Q: The target is a cupin type-2 domain-containing protein: MEISPNGSRASSIGPAENFTGHARRDPLFTAPAPSRMMGGSVTFDAGARTVWHTHPVGQMLVITSGAGRVGSWGGPVRDVGPGDVVWFAPGEKHWHGAAPDVGMSHIAIVEAEDGVSSDWLEPVTEAQYIGEAWS

The starting nanobody, numbered sequentially like the target, is: QWQLVESGGGLVQAGGSLRLSCTASGFIFSIIMMGWYRQTAGNEREWVAFITNLGYTRYADSVKGRFTISRDNAKNTVYLQMNSLKPEDTAVYYCAANAKRGKKYEDYWGQGTPVTVSS

Here is the predicted structure of the unmutated complex.
């Protein structure tokens, strides 16, 4: 049994190449072999979101506070709230972030494949973020 | 250089079936995400389905259980099997690809294939 006490893990700011707006990242765990599980908590300011990205083995989000927004390539923008669980399939191009006027926090759980857990792509435009038609 | 060519559209009675095909050229097909969209006169394009490069599929609620997207990487082709067609499925159907150029993904569109479902 290993316990990582709250406050023992350094926070970081999400880099501008992977986020629009301000997001704070709080690492949770990187499991030792044979596990490949990795987890972190992300706190978005209102209007902040990730860029478009994919995960080779998928991503699970657990919304912990505030009001969130999620989207997939071609699909509708969906609002999410605390207690909601979001699953993104392997290879699914997607994004997630806060609502326009309320911040959001979630836990993200991913699995690495050959040392790679994410592929970060282009920024989510304002039109995409507010859910205007994809065209 | 690149092309997306749809085929298989036409006139069909309600309750009938059609299979759309889209052949892609100028892409590394096995690594691109493919989708189908549709547009009725005077409306915006509506997403129908997508399939990831890894074979995972998603569908719009309006077509779930009736339409099936699939891909054949050996033929560089994506398909849309449309069953139990309804008059509201009448639209121009567009094949779309999302492909990476450098670090940037871009959307690519075919010319469209019209589908008419008569009541």
């Amino acid at each position: 049994m290993e316990i990582s006490p709250n406050g023992s893990r350094a926070s970081s700011i999400g880099p501008a190449e992977n986020f629009t707006g301000h997001a704070r990242r709080d690492p949770l765990f990187t499991a030792p072999a044979p596990s490949r599980m990795m987890g972190g908590s992300v706190t978005f300011d209102a209007g902040a979101r990730t860029v478009w990205h994919t995960h080779p083995v998928g991503q699970m989000l657990v919304i912990t506070s505030g009001a969130g927004r999620v989207g997939s390539w071609g699909g509708p923008v969906r609002d999410v709230g605390p207690g909601d669980v979001v699953w993104f399939a392997p290879g699914e191009k997607h994004w997630h972030g806060a609502a326009p006027d309320v911040g959001m926090s979630h836990i993200a759980i991913v699995e690495a494949e050959d040392g790679v857990s994410s592929d970060w792509l282009e920024p989510v435009t304002e039109a995409q973020y507010i859910g205007e038609a994809w065209s | 250089q690149w092309q997306l060519v749809e085929s298989g559209g036409g006139l069909v009675q309600a309750g009938g079936s059609l299979r759309l095909s889209c052949t892609a050229s100028g892409f590394i097909f096995s690594i691109i995400m493919m989708g189908w969209y549709r547009q009725t006169a005077g409306n915006e394009r509506e997403w129908v389905a997508f399939i990831t490069n890894l074979g995972y599929t998603r569908y719009a609620d309006s077509v779930k259980g009736r339409f099936t997207i699939s891909r054949d990487n050996a033929k560089n082709t994506v398909y849309l099997q449309m069953n139990s067609l309804k008059p509201e499925d009448t639209a121009v159907y567009y094949c779309a690809a999302n492909a990476k150029r450098g670090k940037k993904y871009e959307d690519y569109w075919g010319q469209g294939t019209p589908v008419t479902v008569s009541s």

A: Every structure and binding outcome here is a computed prediction, with no measurement behind it.

Q: How would you characterise the binding outcome of F50L with T52L in the binder's CDR2?

A: Predicted binding is impaired. The changes remove an aromatic ring and a hydroxyl group, but neither parent nor candidate has a reliable placement on the target, so contacts cannot explain the decline. The starting design remains the parent.

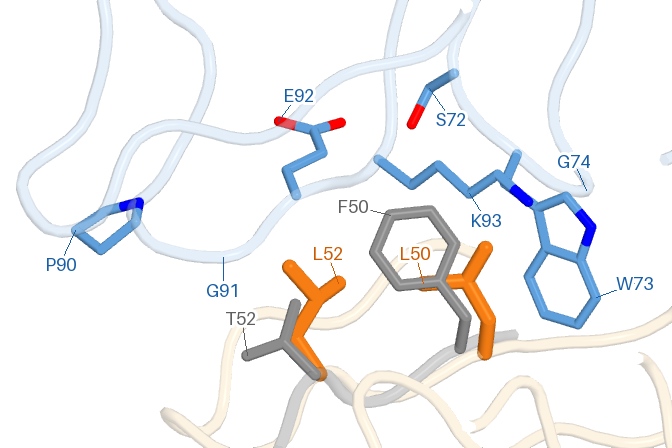
F50L and T52L, with old side chains in gray, new ones in orange, and target residues including W73, P90 and E92 in blue. Only one of the repeated predictions is pictured each time, with dashes for its possible hydrogen bonds; only those that persist from model to model count as bonds in the text.

Q: If the parent acquires N98H in CDR3, which way does binding move?

A: Downward, the prediction says. A small amide becomes a bulkier ring, but with neither design settling into a credible pose, the cause is unclear. The change is dropped.

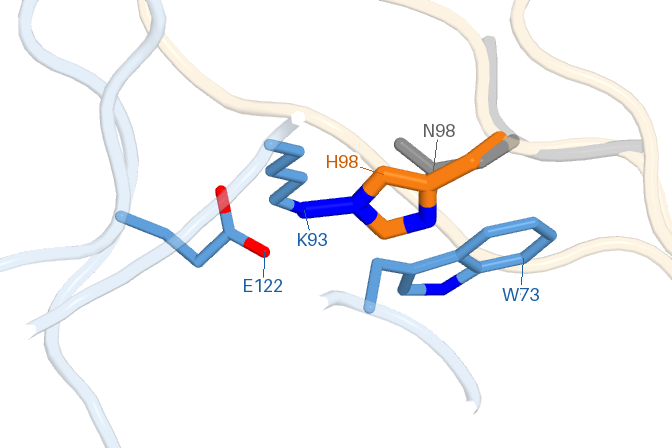
N98H with target residues W73, K93 and E122.

Q: What is your verdict on G35V in CDR1: a help, a hindrance, or neither?

A: A large predicted help. The binder now takes a well-defined pose, with V35 against the target's loop residues W73 and G74. Valine supplies a hydrophobic side chain where glycine has none, plausibly filling space beside the tryptophan and steadying the binder's backbone. This candidate becomes the parent.

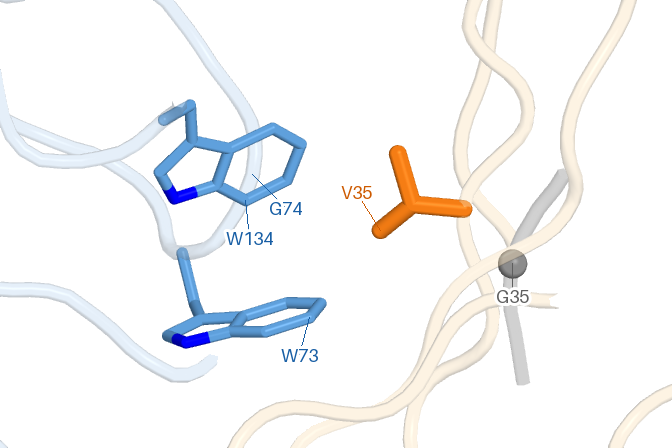
G35V with target residues W73, G74 and W134.

Q: What is the outcome of M33L, also in CDR1?

A: Severely impaired binding is predicted. The parent's M33 lies against target W73, E92 and K93, whereas the candidate has no dependable pose. Leucine is also hydrophobic, but shorter and branched, so methionine's reach and flexibility may be what this surface needs. M33 stays.

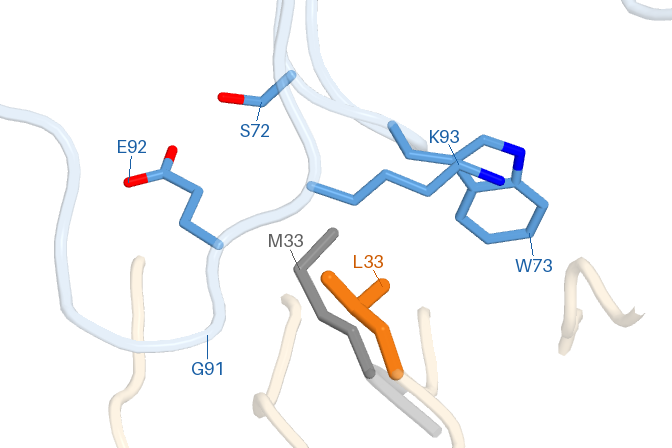
M33L with target residues including W73, E92 and K93.

Q: Suppose CDR2 takes on Y56L and R58V. Where does binding go?

A: Sharply downward, as modelled. Binder Y56 rests against target A89 and P90, while R58 only grazes target W87 and A89. With both replaced, the placement becomes uncertain. Aromatic rings sit well against proline, so losing tyrosine could matter, but the two changes cannot be separated. Neither is kept.

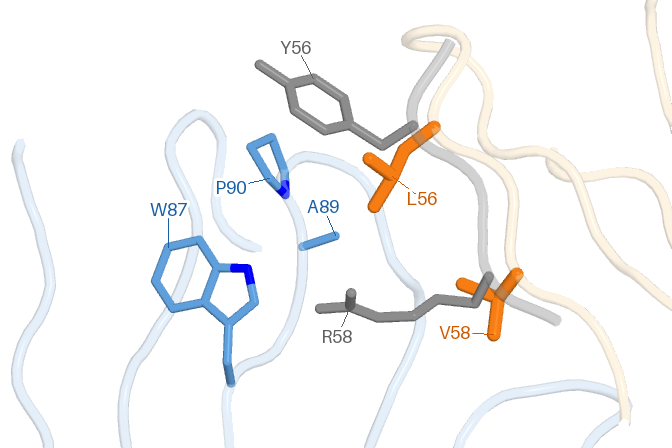
Y56L and R58V with target residues W87, A89 and P90.

Q: Does A97Q in CDR3 help or hinder?

A: It is predicted to help. Alanine and glutamine both merely brush target W73, so the local contact does not explain the gain. Elsewhere, binder I32 now meets target K93, binder L54 meets target P56, and binder W47 replaces Y37 against target W134. The longer side chain may adjust how the binder sits. A97Q is carried forward.

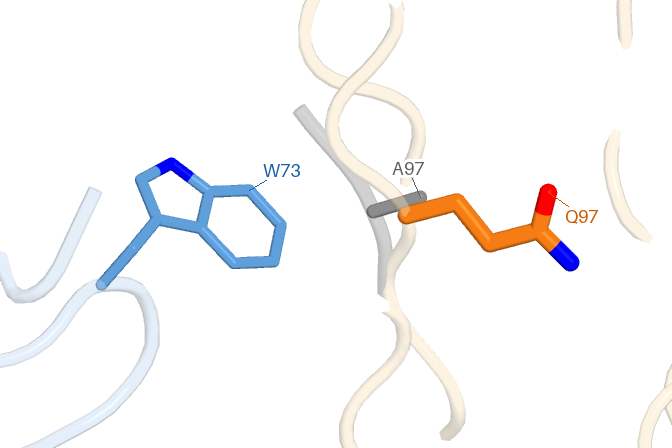
A97Q with target residue W73.

Q: How would you characterise N98H on this parent?

A: Predicted binding is greatly impaired. Here binder N98 touches target W73 and K93 and hydrogen-bonds to that lysine. With histidine, no convincing pose remains, perhaps because the ring cannot reproduce the amide's bond in the available space. The parent stands.

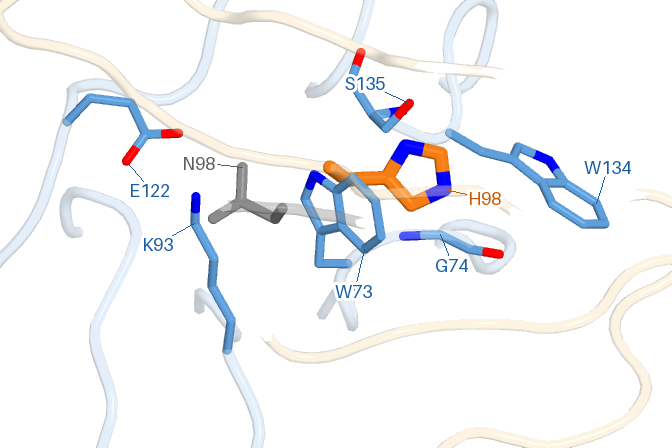
N98H laid onto the parent's pose, with target residues including W73 and K93.

Q: And if the parent acquires N98D, which way does binding move?

A: Far downward, by prediction. Aspartate keeps asparagine's shape and might seem a good partner for target K93, yet the pose becomes unreliable. A charge may be costly to bury beside target W73, or the site may need a hydrogen-bond donor. N98 stays.

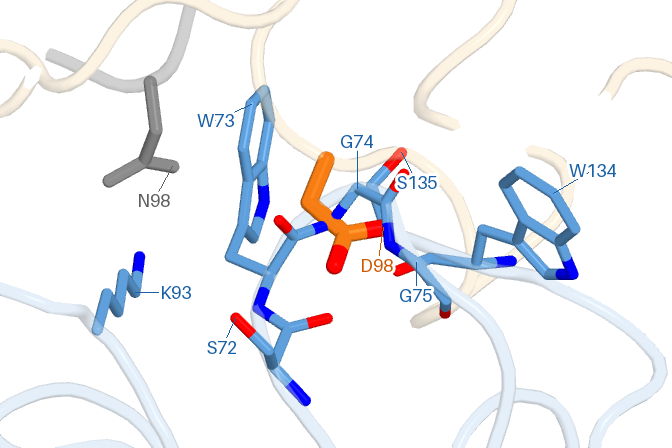
N98D laid onto the parent's pose, with target residues including W73, G74 and K93.

Q: What is your verdict on I32L in CDR1 together with N98G?

A: A major predicted hindrance. Binder I32 and N98 both contact target K93 in the parent, and the candidate cannot be placed with confidence. Glycine removes a hydrogen-bonding side chain while leucine shifts a branch point, and either could contribute. Both are discarded.

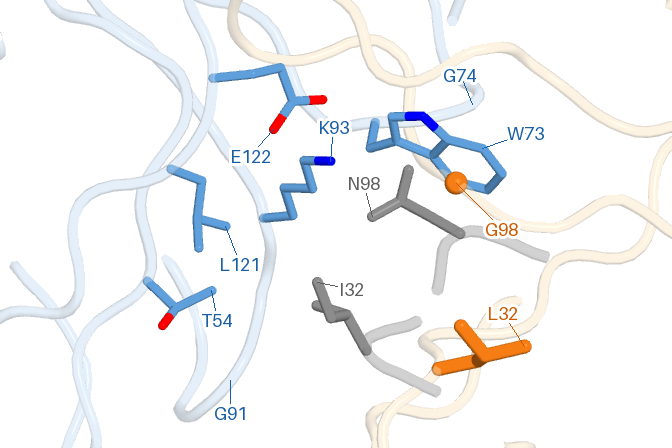
I32L and N98G laid onto the parent's pose, with target residues including W73, K93 and L121.

Q: What outcome follows from D107S in CDR3?

A: Strongly impaired binding is expected. Binder D107 lies against target W73 and hydrogen-bonds to it, although it sits near the like charge of target E122. Serine removes that repulsion, yet leaves no trustworthy pose. It may be too small to maintain the tryptophan contact. The parent is unchanged.

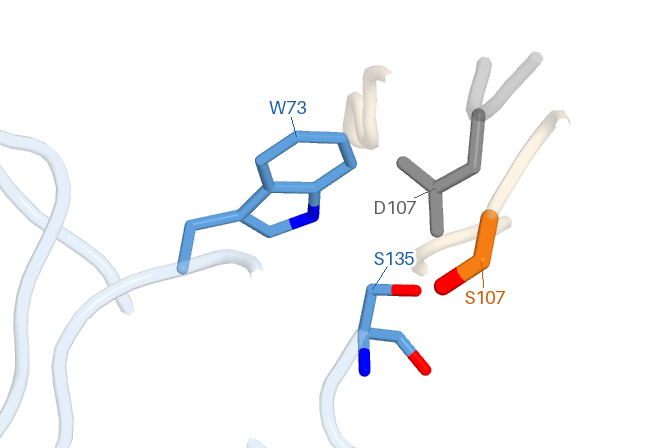
D107S laid onto the parent's pose, with target residues W73 and S135.

Q: With I32N and N98L together, where does binding head?

A: Steeply downward in the prediction. The changes reverse the polarity of two binder residues touching target K93, and the pose is no longer well defined. Leucine's side chain cannot hydrogen-bond to the lysine, though losing isoleucine may also count. Neither change is kept.

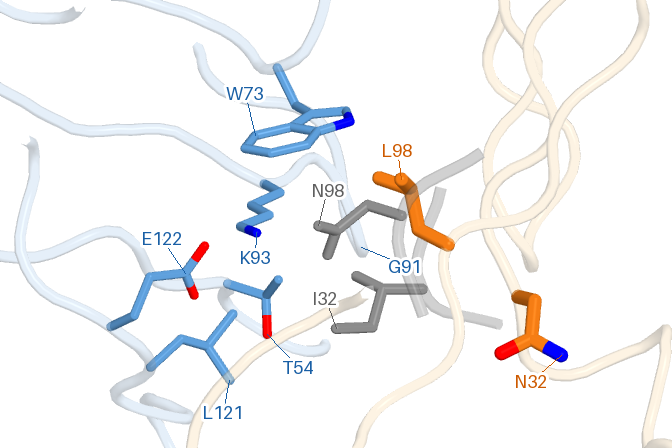
I32N and N98L with target residues including W73, K93 and L121.

Q: Are Q97A and N98T together a help, a hindrance, or neither?

A: A predicted help. Binder T98 keeps asparagine's contacts with target W73 and K93, including the hydrogen bond to K93. Binder I32 loses touch with target K93, and binder L54 with target G91, so contacts alone do not explain the gain.

Because Q97A restores alanine, this candidate differs from the earlier G35V parent only by N98T, and it outranks that design too. Threonine therefore earns credit, perhaps because it is small, neutral and polar like asparagine, but less flexible. This is the new parent.

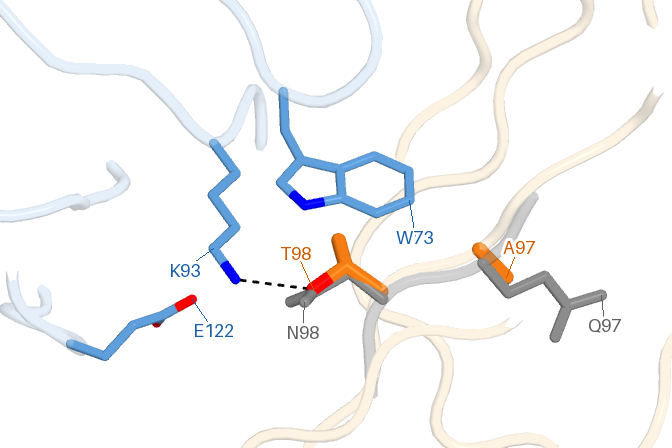
Q97A and N98T with target residues W73, K93 and E122.

Q: How would you characterise R101T in CDR3?

A: Computed binding is heavily impaired. Binder R101 has no lasting contact with the target, yet replacing it leaves the placement unresolved. The contacts offer no explanation, though arginine might support the loop's shape or the binder's charge balance. R101 stays.

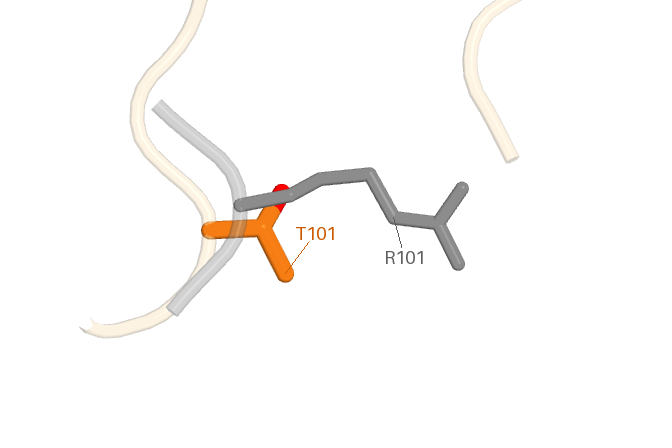
R101T, with no target residue close enough to be drawn.

Q: If the parent acquires F29S in CDR1 and D107V in CDR3, which way does binding move?

A: Upward, according to the prediction. Binder position 29 makes no consistent target contact before or after. V107 preserves the contact with target W73 without putting a negative charge near target E122, and the binder's framework residue W109 now reaches target S135. Unlike serine, valine offers the tryptophan a hydrophobic surface, which may explain the gain, although F29S could contribute. Both are carried forward.

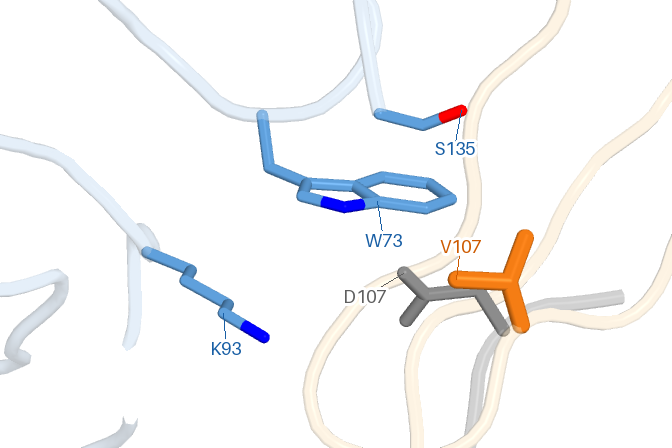
D107V with target residues W73, K93 and S135.

Q: What is your verdict on T98H?

A: A hindrance to predicted binding. Histidine still touches target W73 but loses threonine's contact and hydrogen bond with target K93, and the pose shifts. Binder I32 picks up target L121, and binder W47 picks up target W73 and G74. Meanwhile binder M33, V35 and R45 lose target E92, G74 and W134, respectively. The larger ring seems to fit only by displacing the binder, so T98 stays.

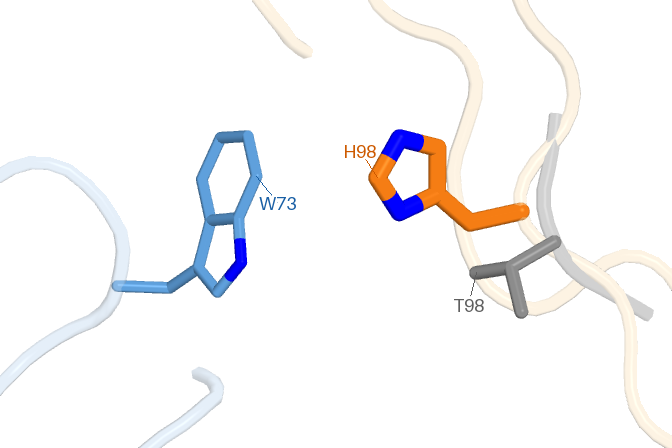
T98H with target residue W73, the parent laid onto the candidate's pose.

Q: Which design comes out best overall?

A: The one carrying F29S, G35V, N98T and D107V, predicted to bind far better than the start and with a confidently modelled interface: QWQLVESGGGLVQAGGSLRLSCTASGFISSIIMMVWYRQTAGNEREWVAFITNLGYTRYADSVKGRFTISRDNAKNTVYLQMNSLKPEDTAVYYCAATAKRGKKYEVYWGQGTPVTVSS

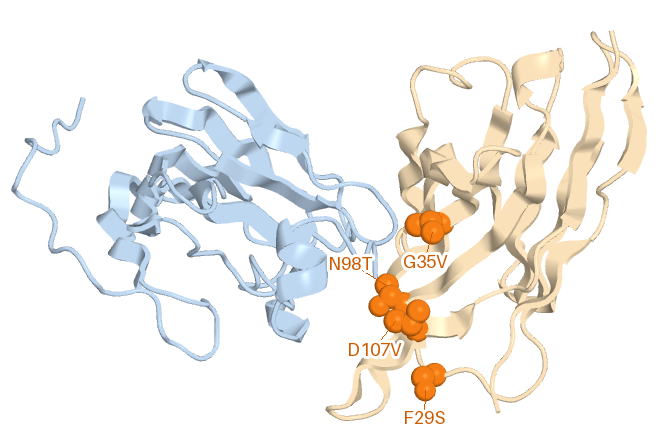
The whole final complex, with the target in pale blue, the binder in pale orange and side chains that differ from the start as orange spheres.

Q: What does this target want from a binder?

A: The predictions favor surrounding target W73 with mostly hydrophobic side chains, here binder M33, V35, A96, T98 and V107. They prefer flexible methionine at 33, valine over glycine at 35, and a small, neutral residue at 98 that can hydrogen-bond to target K93. Valine also appears to suit 107, though it arrives with a second change.

Around that centre, CDR2 covers the target's P90 to E92 loop with aromatic F50 and Y56, hydrophobic L54, and T52, which hydrogen-bonds to the backbone of target P90. Binder Y105 meets target L121 and E122, while framework R45, W47 and W109 cover target W134 and S135.

The predictions disfavor histidine or aspartate at binder position 98, leucine at 33, serine at 107, and the paired aliphatic replacements in CDR2. They also favor keeping R101, even though it makes no steady contact with the target.